# Fitting a minibinder to an M23 peptidase domain

A phenylalanine sits on a strand at this binding site, with valines nearby and arginines in the surrounding strands and loops. The target is a peptidase M23 domain-containing protein from Actinomycetes, and the binder has 88 residues.

Target sequence: MPLTLLLSILLALPVPHFGWPVDSARVVRRFDPPPQRWLPGHRGVDLSAPPGAVVRAAGAGTVVFVGTVAGNGVVSVSHAGGLRTTYQPVLARVTRGDHVAAGDELGLLAAGHPGCPTPACLHWGLRRGDVYLDPLALLGLGRVRLLPVERRGQR

Starting binder: DDDELEDLLDAIEERPLYRSSYEQVVRELIEVMERAGLEYYVVREPDGSTRFTVTERRGGRVVYYEIILSVEGDEIVLEYSKEEEEEQ

This is the structural model for those sequences.
């Protein structure tokens, strides 16, 4: 006697929504972290986009940093799960403490990113704590799981 | 979040910065330390590196930074350590 098995509806789990921080992004420099923190490396990805392109929060969060590095504007956003994203060079249109949704404007992409093969590139970084991660993993394009590395106060 | 210095240090690490920006990065570090009212000392070393010793007091905790900014080849190199202690 066959029994009819009730098909369980697969519960769609809430998936954090992350998207590209610039429209029509093209990856021009990949995530290439150094083996030691103090060594040179690339702790994010570089995306080509036109100067003045709108730079958007990749996900929902809170703006935790607005400042400059080497004269270039930098914005950082804190997200759920201890994640933080960083965007440079940006002419910021947000202030520290602002709440943002995914896709909300952070500012405009500035020209003059050294090493950019086009008139402008956005450097897009991702961290959890002290660990840099490949931001393309947020988009499902390069899933990399890194074990946390505890950084000791040395040197 | 009041850790503006750490956010700046993290931003300096994220992408290559070049020798031509060295003095500007030094100024930006000092500006954050001044704006945050931190106790700090800056020493220019004979080898061209710059050492920052910084003390930040947050509630019942004290955070110590030791920051070394230097150049290797054409690129800026940042090393820093952070130690926290309970005050008292």

All structures and changes in binding described here are computed, not measured. Each step makes substitutions in the binder, working from the best design so far and being compared with it.

## The first helix and the target's strands

Step 1 makes D7I in the first helix, and the design ranks far lower. Binder Asp7 lay against target Phe65 and formed a salt bridge with target Arg84. Isoleucine cannot make that bridge, which may matter here, but the variant cannot be placed reliably. Asp7 stays.

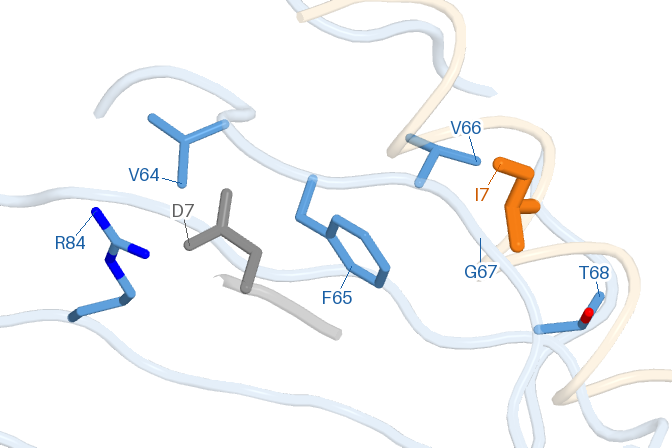
D7I overlaid on the earlier pose near target Phe65 and Arg84, with the old side chain gray, the new one orange and target residues blue. The close-ups each come from a single predicted structure, whose polar contacts are dashed; only those that persist from model to model count as bonds in the text.

Step 2 combines D1E, R15L and E72R, and is predicted to strengthen binding. In the first helix, binder Arg15 hydrogen-bonded to target Gln88. Leucine gives up that bond, stays against Gln88 and His123, and reaches target Val69 and Val74, plausible partners for a nonpolar side chain. On the binder's third strand, Arg72 gains contact with target Leu39 and Pro40, while Glu1 makes no lasting contact. All three are carried forward and share the credit.

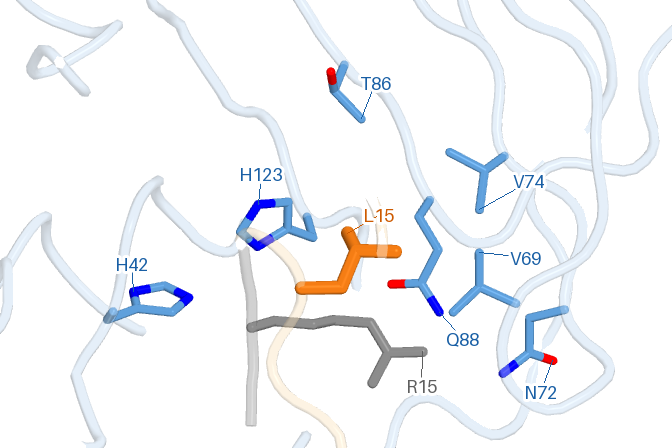
R15L among target Val69, Val74, Gln88 and His123.

## The second helix and neighboring positions

With L17R, E28Q and E79Q, step 3 comes out behind in the prediction. Binder Leu17, in the loop between the helices, rested on target Val69, which arginine only grazes. In the second helix, Gln28 still hydrogen-bonds to the target backbone, but at Thr68 and Ala70 instead of Ala70 and Gly71. Binder residue 79 keeps its contact with target Trp38. Looser packing may explain the loss, and the set is dropped.

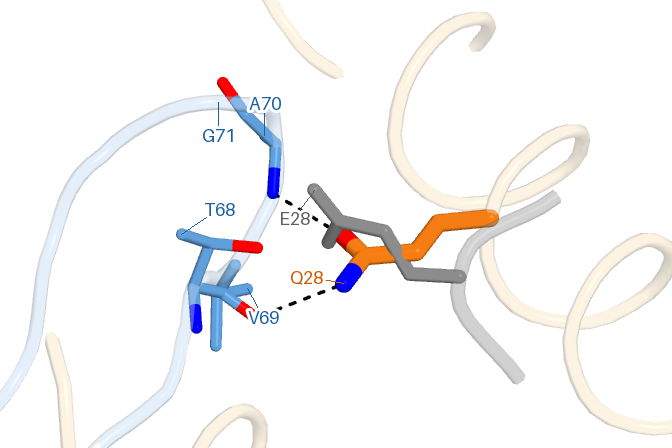
E28Q beside target Thr68, Val69, Ala70 and Gly71.

Step 4, Q24N, gives a poorer predicted binder. Both amides touch target Ala70 from the second helix, so the local contacts do not explain the difference. Farther away, the binder loses some contact with target Leu39 and Pro40. Gln24 stays.

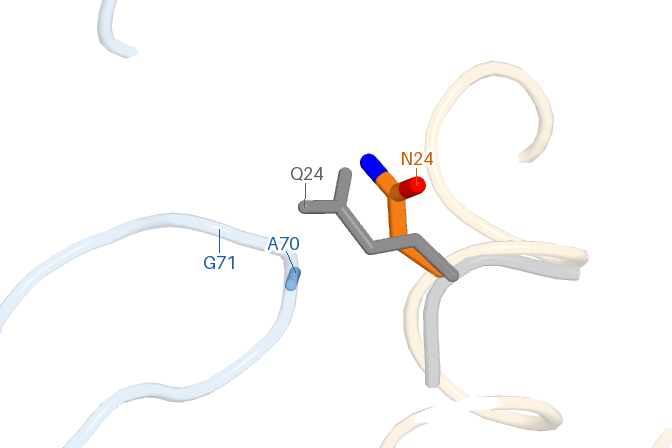
Q24N next to target Ala70 and Gly71.

Step 5 joins D7I to P16V, L17P and Y18P, and ranks much lower. The binder's three loop residues had touched target His123, Val69 and Pro114, respectively. Consecutive prolines could distort this loop, but with no dependable model of the complex, the cause is uncertain. None of the substitutions is kept.

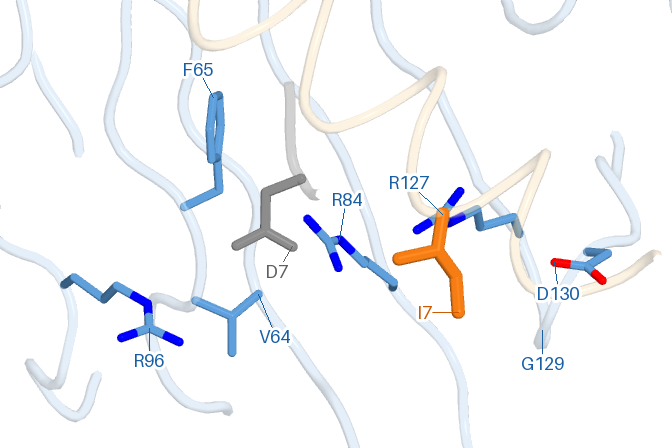
D7I overlaid on the earlier pose near target Val64, Phe65 and Arg84.

E1D, S21W, Q24T and V77L leave step 6 far behind in the prediction. Binder Ser21 and Gln24 faced target Ala70, and Val77 lay against target Trp38 and Pro40. Tryptophan may be too bulky for the serine's place, though the variant's position on the target is unresolved. All four are discarded.

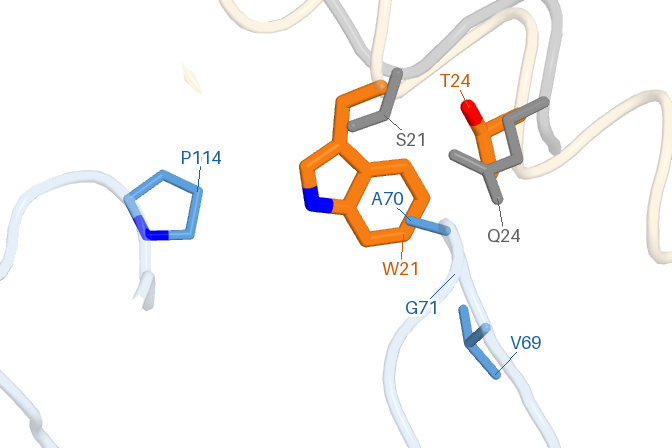
S21W and Q24T overlaid on the earlier pose near target Val69, Ala70 and Gly71.

## Around the target's Phe65 and Tyr132

Step 7 makes D7I alone, and the design is predicted to bind more tightly. Binder Ile7 nestles against target Val64, Phe65 and Arg84, while binder Asp10 gains a salt bridge to Arg84. The same substitution ranked far lower in step 1, so background matters. After step 2, Asp7 no longer bridges to Arg84, so replacing it presumably costs less. Ile7 is carried forward.

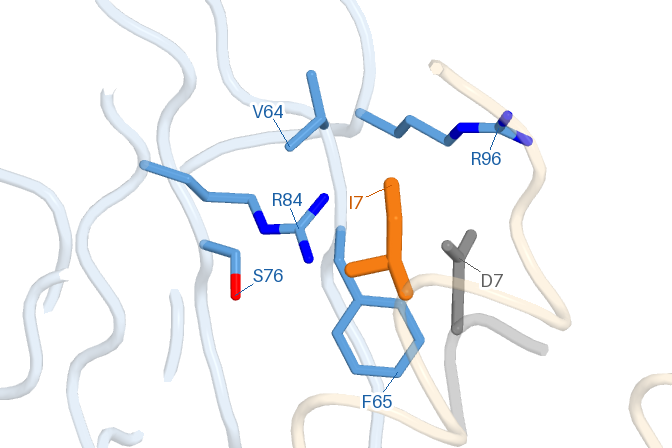
D7I against target Val64, Phe65 and Arg84.

Step 8 brings E4A, D10P and Y80W, and yields a much poorer predicted binder, with no trustworthy placement. Binder Glu4 had touched target Phe65, while Tyr80 had no steady partner. Binder Asp10 had paired with target Arg84 and Arg127. Proline removes that charge and tends to disrupt helices, making it a likely but unproven cause. The set is dropped.

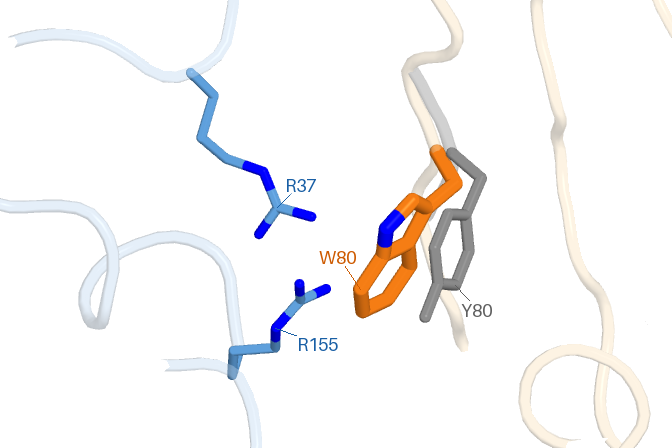
Y80W overlaid on the earlier pose near target Arg37 and Arg155.

Step 9, A11I, comes out ahead in the prediction. Binder Ala11 only brushed target Val69, whereas isoleucine reaches target Phe65 and Val74. One helical turn from Ile7, it probably fills nonpolar space that alanine left empty. It is kept.

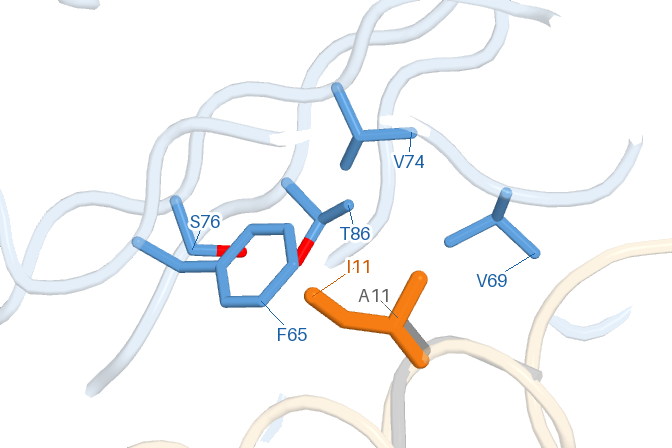
A11I among target Phe65, Val69 and Val74.

With D10Y, I11V and E14D, step 10 is predicted to bind far more weakly. Binder Tyr10 still touches target Arg127 but loses both salt bridges and the backbone hydrogen bond to target Tyr132. Val11 keeps its partners, and the shorter Asp14 rearranges the hydrogen bonds around target Thr86, His123 and Tyr132. Lost charge pairing is a reasonable explanation, though not an isolated one. Nothing is carried forward.

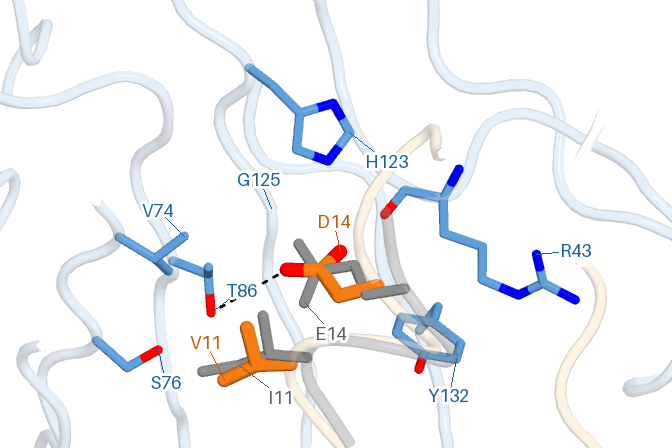
E14D and I11V near target Val74, Thr86, His123 and Tyr132.

Step 11 combines I11V, L17F and R72L, and ranks far lower. The binder shifts, and Val11 keeps target Val74 but loses Phe65. Binder Phe17 touches target Val69 and Ala70, while Leu72 trades arginine's hold on target Trp38 for contact with Pro40. Valine may be too short at position 11, but it is never tested alone. The set is discarded.

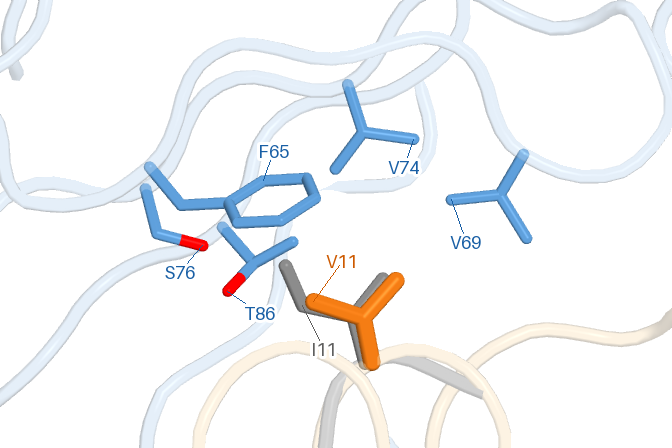
I11V near target Phe65, Val69 and Val74.

## The binder's strands and first helix

Step 12, E79D on the fourth strand, leaves predicted binding about the same. Neither acid makes a lasting target contact in this design, so shortening it probably changes little. Glu79 stays.

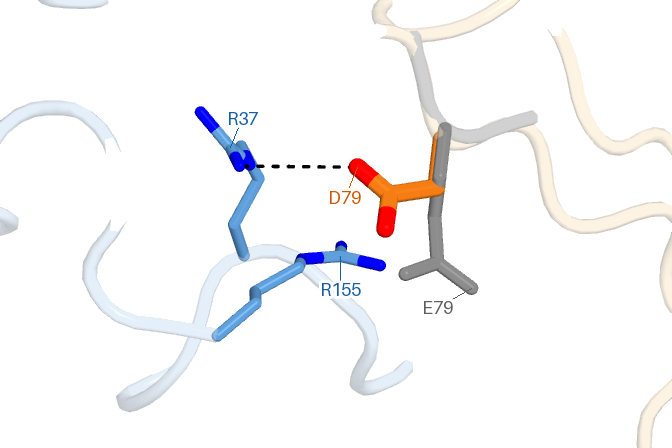
E79D near target Arg37 and Arg155.

I7Q, I11D and E14T put step 13 far behind in the prediction, and no reliable complex emerges. Both binder isoleucines facing target Phe65 become polar, and Glu14, which hydrogen-bonded to target His123, becomes short and neutral. Burying polar groups against a nonpolar patch is probably costly. None is kept.

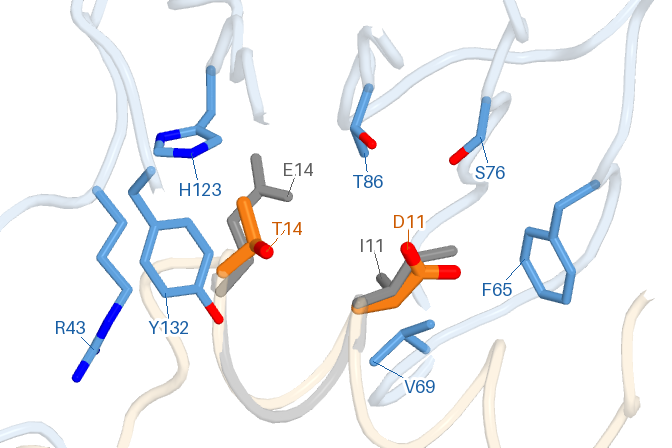
E14T and I11D overlaid on the earlier pose near target Phe65, Thr86, His123 and Tyr132.

Step 14 makes V63I, R72E and E75H on the binder's strands, and ranks about level. Binder residue 72 loses its contact with target Trp38, including a hydrogen bond to the backbone, and residue 75 loses a faint touch on target Pro40. Residue 63 has no steady partner either way. These contacts therefore seem dispensable, and the best design so far is unchanged.

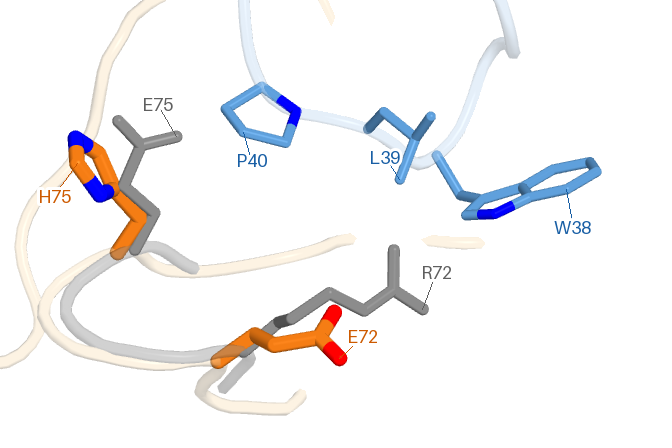
R72E and E75H beside target Trp38, Leu39 and Pro40.

Step 15, with L8M, E75H, L78V and E79D, is a better predicted binder. Flexible Met8 keeps leucine's contact with target Phe65 and extends to Val69, which binder Ile11 now reaches too. Binder His75 and Val78 lightly touch target Pro40 and Arg37, respectively. Binder Asp79 forms a salt bridge with Arg37, which it did not do in step 12. Added packing and charge pairing may both help, and all four are kept.

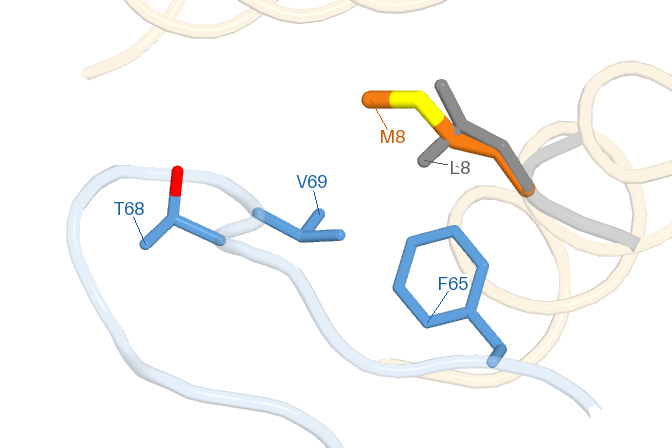
L8M beside target Phe65, Thr68 and Val69.

## The loop between the helices

Step 16 makes P16A, E45N and V63I, and ranks higher. Binder Ala16 touches target Pro40, where proline had no steady contact, and neighboring Leu17 moves from target Val69 to Ala70. Binder residues 45 and 63, both on strands, have no lasting partners. A less constrained loop may settle better, although no variant isolates this effect. All three are carried forward.

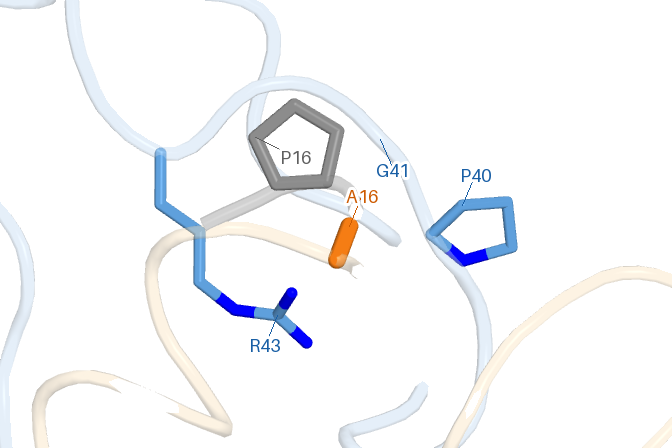
P16A near target Pro40, Gly41 and Arg43.

## What the target asks of a binder

The design from step 16 is the best overall. It ranks far above the start, and its interface is modelled with confidence.

Final binder: EDDELEIMLDIIEELALYRSSYEQVVRELIEVMERAGLEYYVVRNPDGSTRFTVTERRGGRVIYYEIILSVRGDHIVVDYSKEEEEEQ

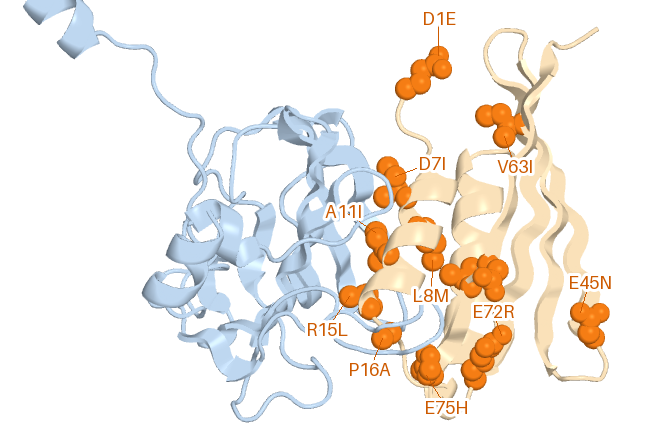
The final complex, with the target pale blue, the binder pale orange and side chains that differ from the start as orange spheres.

The predictions favor a first helix with a nonpolar face. Binder Ile7, Met8, Ile11 and Leu15 together cover target Val64, Phe65, Val69 and Val74. The two isoleucines have the clearest support, since each improved the prediction alone, Ile7 only in the later background.

Beside that face, they favor keeping the binder's acids: Asp10 for target Arg84 and Arg127, Glu13 (never varied) for Arg37, and Glu14 for His123. Around target Ala70, they favor retaining Gln24 and, less certainly, Glu28 with its hydrogen bonds to the target backbone. Binder positions 63, 72, 75 and 79 appear more tolerant.

The changes to avoid are polar or smaller side chains at binder position 11, loss of the acid at 10, new prolines in the first helix or following loop, and great bulk at 21. Each appeared only alongside other substitutions, so these cautions remain inferences.